# Mutating a minibinder against a putative (di)nucleoside polyphosphate hydrolase

The target, a putative hydrolase from Actinomycetota (possibly one domain of it): MPNPHFRAGVVAVVRRSDGDVLAFERADVPGAWQLPQGGIEDDESPEQAAWRELEEETGLGRDDVRLVGSHDGWTVYQWPDGVRKKKGRLGQAQRWFFFEPLHDTVRPRPDGKEFCDWTWMSTEQLIADVADFRKRSYEEVLGG

The starting 67-residue minibinder: MKKNSLTIKDLIQIYEAYFEAYNSKDAQFFMEPLFEELYKSKLISKDQKNEAKELIKEEHEKLLKEQ

The site ran across target strands carrying A8, V76, Y77, Q78 and A93. Around them lay loops bearing F6, W74 and the acidic E41–E44 stretch, plus R136 on a helix. The binder met this surface with two helices and their flanking loops.

All structures and binding outcomes here were computed, not measured. Each variant was built on, and compared with, the best design up to that point, called the parent sequence.

## 1. L6→Y and S41→Y

Binder L6 rested against the target's P46 and W74, while binder S41 hydrogen-bonded to target D42 and the D43 backbone. With both mutations, the binder ended up with far worse predicted binding. No reliable pose emerged. Either tyrosine may have been too bulky for its spot.

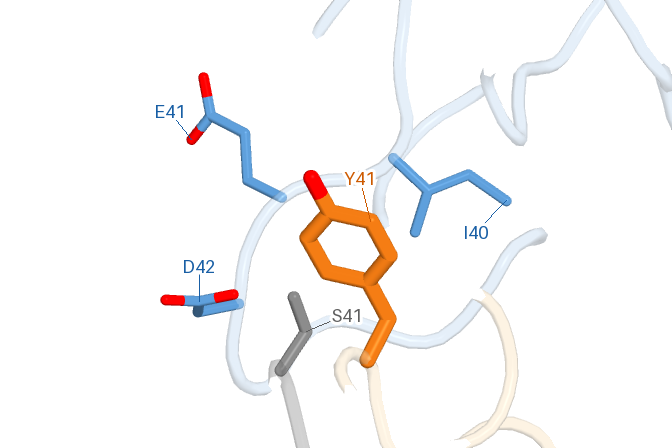
S41→Y near target I40, E41 and D42, with the old side chain gray, the new one orange and target residues blue. Each close-up shows one of several predicted models, with close polar atoms joined by dashes; the discussion ignores those that don't recur across predictions.

## 2. K42→P

K42, in the binder loop after helix 2, only grazed target D43. Introducing proline gave looser predicted binding. The pose shifted, and despite some new packing, binder E37 lost its salt bridge to target R89 and binder L6 left target P46. Proline's restricted backbone probably reshaped the loop.

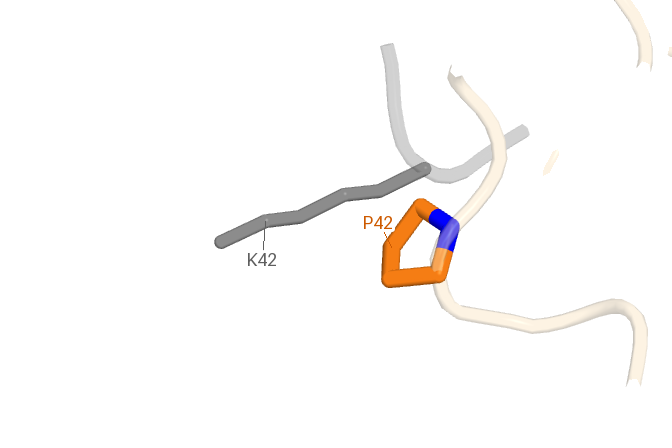
K42→P, with the old binder overlaid on the new pose.

## 3. L34→Y

L34, on binder helix 2, lay against the target's F6 and A8. When modelled, this variant came out behind the parent sequence. The binder took a different pose, in which Y34 made no lasting contact. A polar hydroxyl may have been hard to accommodate on this nonpolar patch.

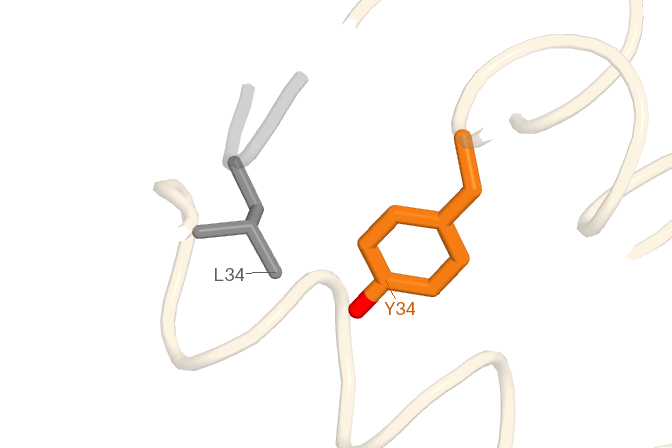
L34→Y, with the old binder overlaid on the new pose.

## 4. I14→E

I14, on binder helix 1, was nestled against target W74 and A93. In the I14→E variant, predicted recognition of the target was far poorer, with no dependable pose. Burying a carboxylate there would likely cost it its water without supplying a counter-charge.

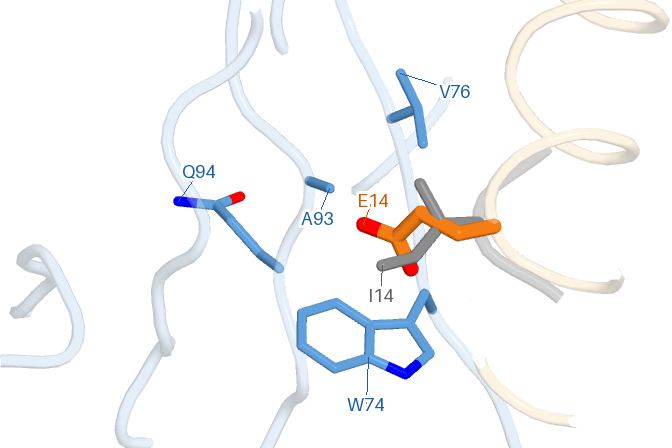
I14→E overlaid on the earlier pose, with target W74, V76, A93 and Q94.

## 5. Y18→M

Y18, on binder helix 1, touched target F6, V76 and Q78 and hydrogen-bonded to Q78. With methionine, the binder ended up binding better in the prediction. M18 kept F6 and V76 but gave up Q78. Further along the helix, binder K9 and Q13 picked up target D72, and binder D10 formed a salt bridge with target R95. The slimmer, flexible side chain perhaps let the helix settle more comfortably. This became the parent sequence.

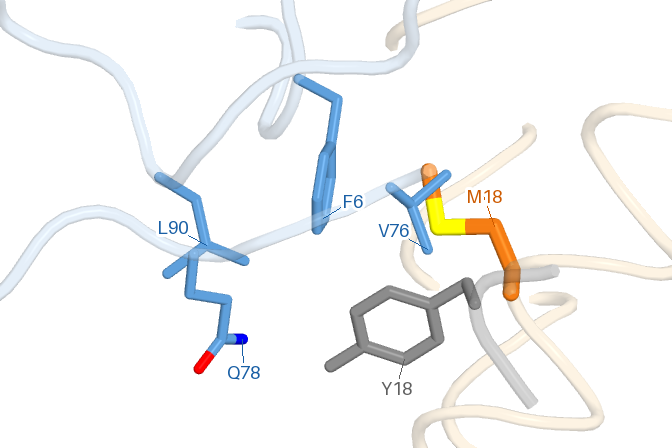
Y18→M with target F6, V76, Q78 and L90.

## 6. E20→Y and K42→M

Binder E20 brushed target R136, and binder K42 now leaned on target D43. Introducing this pair gave much looser predicted binding and no trustworthy pose. Each mutation removed a charge near an opposite one on the target, which may have mattered, though such modest contacts hardly explain the size of the drop.

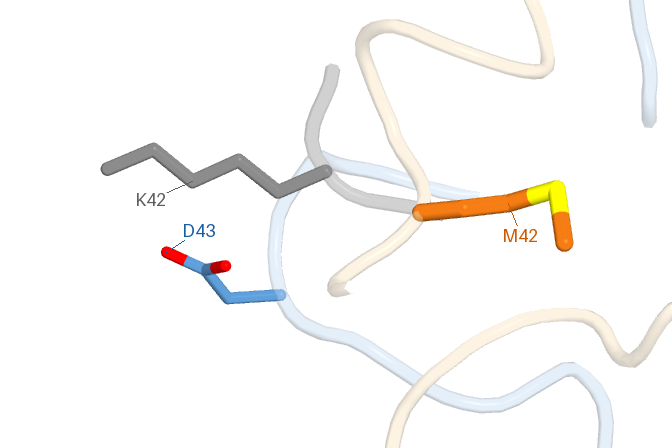
K42→M beside target D43.

## 7. Q13→R and E20→G

Binder Q13 hydrogen-bonded to target D72 and touched W74, while binder E20 lay just within reach of target R136. This variant came out far behind the parent sequence in the model, without a credible pose. Arginine could in principle pair with D72, but it may have been too long, or glycine may have destabilized helix 1.

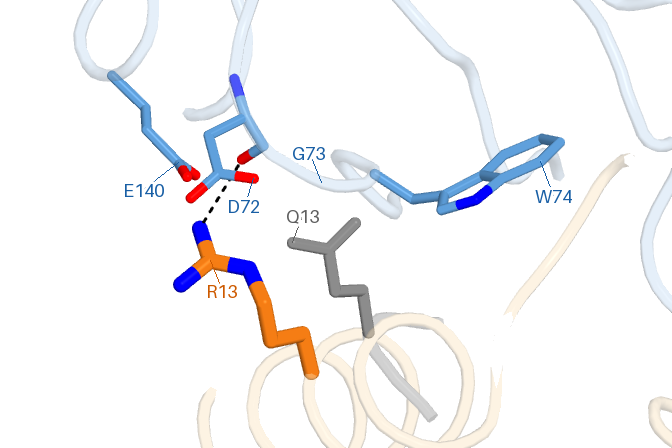
Q13→R with target D72, G73, W74 and E140.

## 8. Y22→F and E37→D

Binder Y22 sat against target F6 and Q78, and binder E37 formed a salt bridge with target R89. In this variant, predicted recognition was better. F22 kept its neighbors and added target V76, while the shorter D37 still reached R89. Dropping the hydroxyl plausibly suited the nonpolar surface, although neither mutation was tested alone. Both were carried forward.

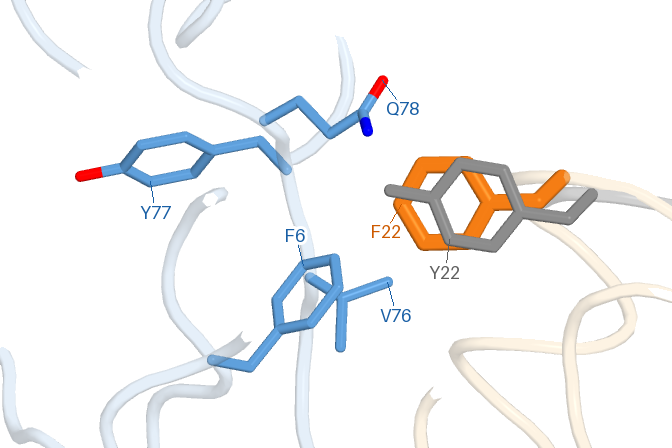
Y22→F with target F6, V76, Y77 and Q78.

## 9. A21→N and L34→F

Binder A21 only skimmed target V76 and R136, and binder L34 by now touched just target F6. With these mutations, the binder ended up with better predicted binding. N21 pressed against V76 and R136 and hydrogen-bonded to R136 through both backbone and side chain. F34 spread across target F6, R7, A8 and A93, apparently filling space that leucine left empty. Either could account for the gain, and both entered the parent sequence.

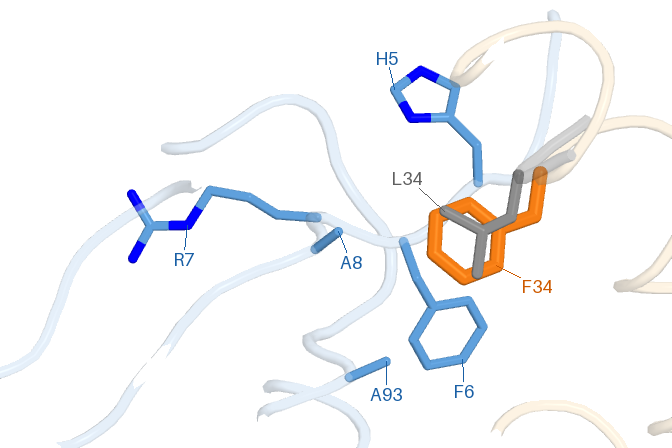
L34→F with target H5, F6, R7, A8 and A93.

## 10. F29→D

F29, on binder helix 2, rested on target P4. Introducing aspartate left predicted binding about steady. D29 made no persistent contact, and binder S5 lost its hydrogen bond to the target's E41 backbone. The P4 contact therefore seemed dispensable, but the parent sequence kept F29.

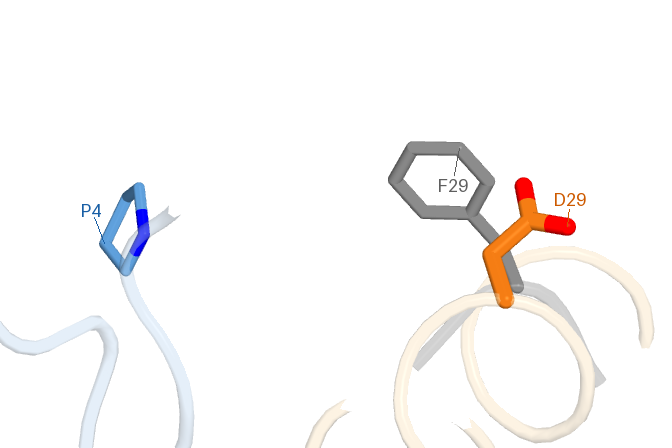
F29→D beside target P4.

## 11. I12→M and F30→Y

Binder I12 had no regular target partner, whereas binder F30 lay against target F6, Q78 and L90. When modelled, the pair came out behind the parent sequence. M12 also stayed off the target. Y30 traded packing against Q78 for a hydrogen bond, and binder N21 stopped packing against target R136. The new bond may not have repaid the lost packing, though M12 could also have contributed.

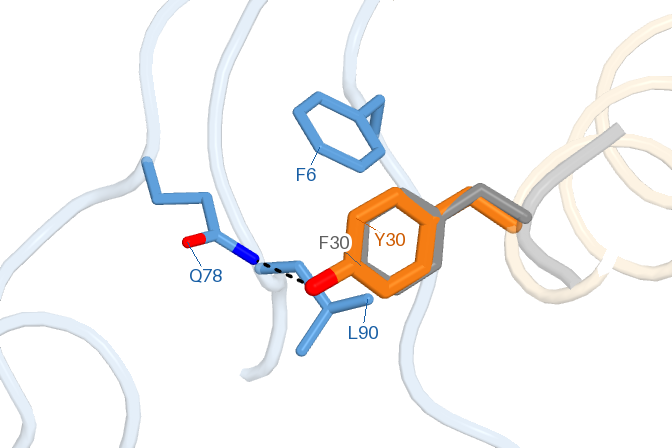
F30→Y with target F6, Q78 and L90.

## 12. T7→S and Q13→S

Binder T7 made no sustained contact, while binder Q13 hydrogen-bonded to target D72 and lay along G73 and W74. In this variant, predicted recognition was poorer. S7 stayed clear of the target, and S13 only hydrogen-bonded to the target's W74 backbone. Serine was probably too short to stand in for glutamine, although T7→S came with it.

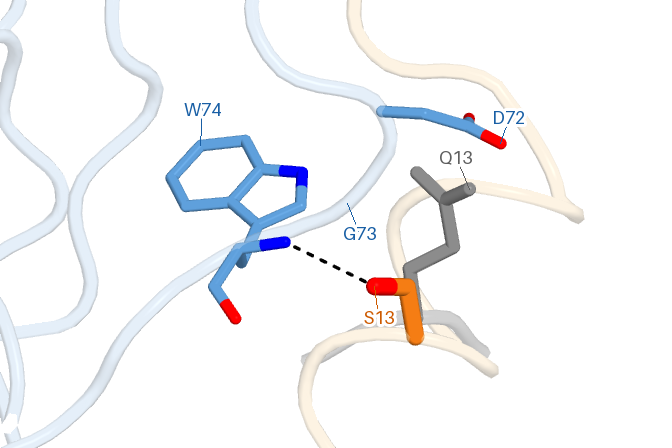
Q13→S with target D72, G73 and W74.

## 13. F29→R and F34→H

Binder F29 touched target P4, and binder F34 covered target F6, R7, A8 and A93. With this pair, the binder ended up with worse predicted binding. R29 found no partner. H34 touched target H5 and F6 and hydrogen-bonded to the F6 backbone, but lost R7, A8 and A93. Since position 29 had tolerated aspartate, the smaller, polar ring at 34 was the likelier cause.

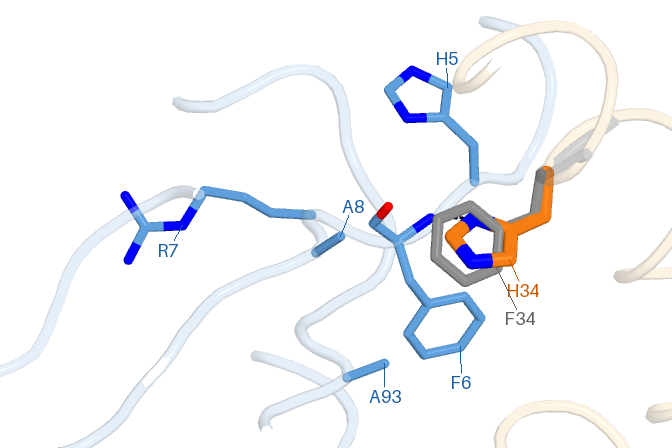
F34→H with target H5, F6, R7, A8 and A93.

## 14. F29→T and F34→L

These mutations again replaced binder F29, next to target P4, and binder F34, over the target's A8 patch. Introducing them gave looser predicted binding. T29 made no stable contact, and L34 scarcely reached target H5 and F6. Some polar contacts returned elsewhere, including binder K9 with target D72, but apparently did not compensate. This supported the idea that phenylalanine had contributed to the gain in variant 9.

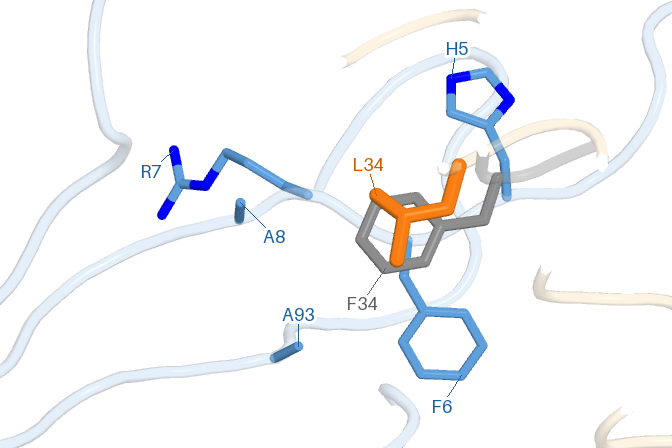
F34→L with target H5, F6, R7, A8 and A93.

## 15. S5→Y and Q13→F

S5, in the binder's N-terminal loop, hydrogen-bonded to the target backbone at E41 and E44. Binder Q13 engaged target D72, G73 and W74. The variant came out behind the parent sequence in the prediction. Y5 lay along target D43–S45 and bonded to the D43 backbone instead. F13 touched D72 and G73 but left W74 and could not hydrogen-bond. Aromatic bulk seemed a poor exchange for the original polar contacts.

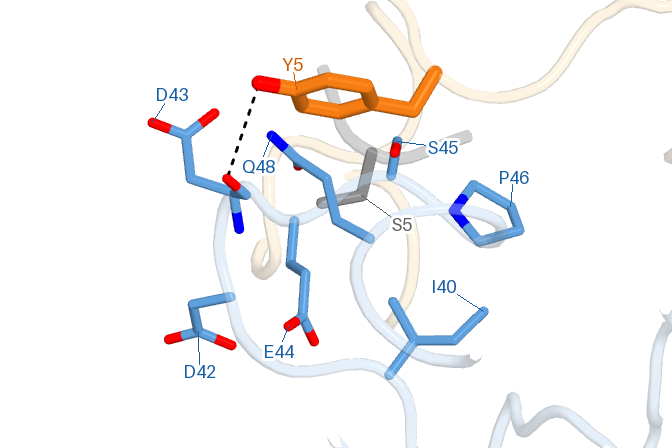
S5→Y with target I40, D42–P46 and Q48.

## 16. L6→Q

Binder L6 still sat against target P46 and W74. In the L6→Q variant, predicted recognition was far poorer, and no convincing pose was found. Glutamine is close to leucine in size, so its polarity was the likely problem. Together with variant 1, this suggested a need for a compact hydrophobic side chain.

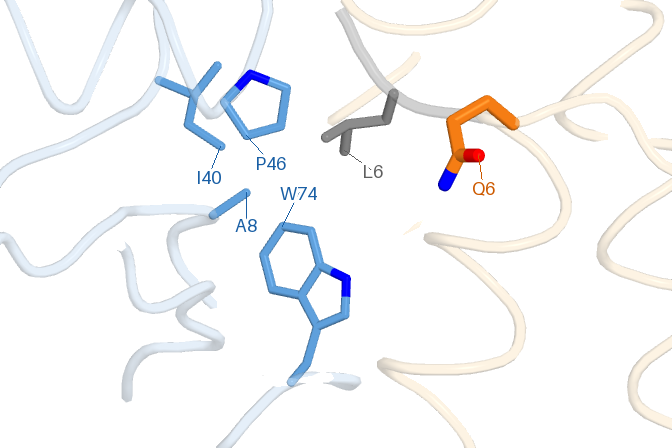
L6→Q overlaid on the earlier pose, with target A8, I40, P46 and W74.

## 17. E32→I

E32, on binder helix 2, had no consistent target contact. With isoleucine, the binder ended up binding about as well as before in the model. I32 found no partner either, which probably explains the indifference. The parent sequence stayed unchanged.

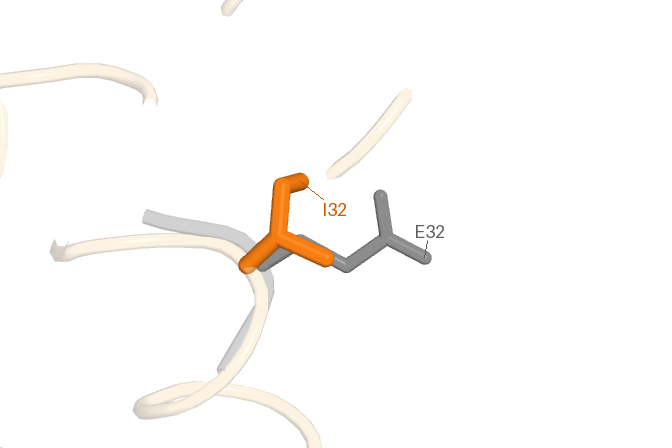
E32→I, with no target residue close enough to draw.

## 18. F34→Y and L38→H

Binder F34 spanned target F6, R7, A8 and A93, and binder L38 just reached target A8. Introducing both mutations gave much looser predicted binding. Y34 hydrogen-bonded to the target's F6 and A8 backbone but packed only against A8, and H38 made no lasting contact. On helix 1, binder D10 lost its hydrogen bond to target W74. As in variant 3, the hydroxyl may have spoiled the fit, with H38 possibly adding to the damage.

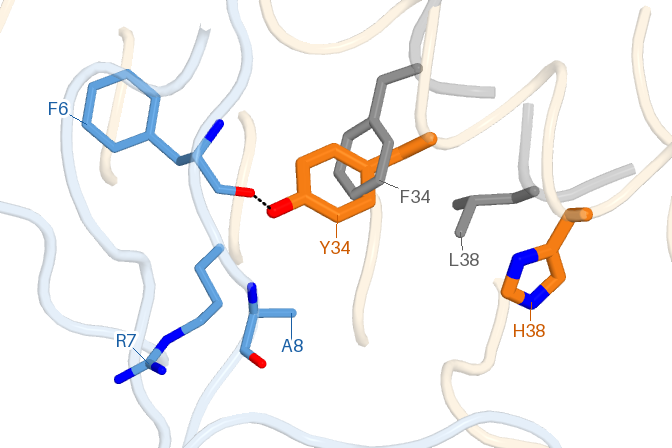
F34→Y and L38→H with target F6, R7 and A8, the old binder overlaid on the new pose.

## What this target wants from a binder

The best design was variant 9, carrying Y18→M, A21→N, Y22→F, L34→F and E37→D. It had a confidently modelled interface and far better predicted binding than the start.

Its sequence: MKKNSLTIKDLIQIYEAMFENFNSKDAQFFMEPFFEDLYKSKLISKDQKNEAKELIKEEHEKLLKEQ

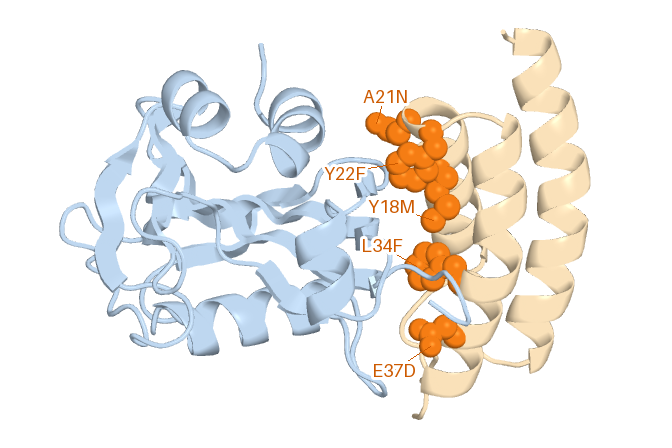
The final complex, with the target pale blue, the binder pale orange and mutated side chains as orange spheres.

The predictions favored a nonpolar core. Binder L6 and I14 supplied aliphatic side chains against target W74, while binder M18, F22, F30 and F34 gathered around target F6. Position 34 did best with phenylalanine, which reached target A8 and A93.

At the rim, they favored polar side chains of suitable length: binder S5 against the target's acidic loop, D10 at target W74 and R95, Q13 at target D72, N21 at target R136, and an acid at 37 facing target R89. Several of these were only tested in pairs, and D10 was never varied. Binder positions 29 and 32 each tolerated a very different residue.

The predictions argued against polar or charged replacements at binder positions 6 and 14, and against proline at 42. They also generally preferred designs without tyrosine at 18, 22, 30 and 34, even where its hydroxyl found a hydrogen bond.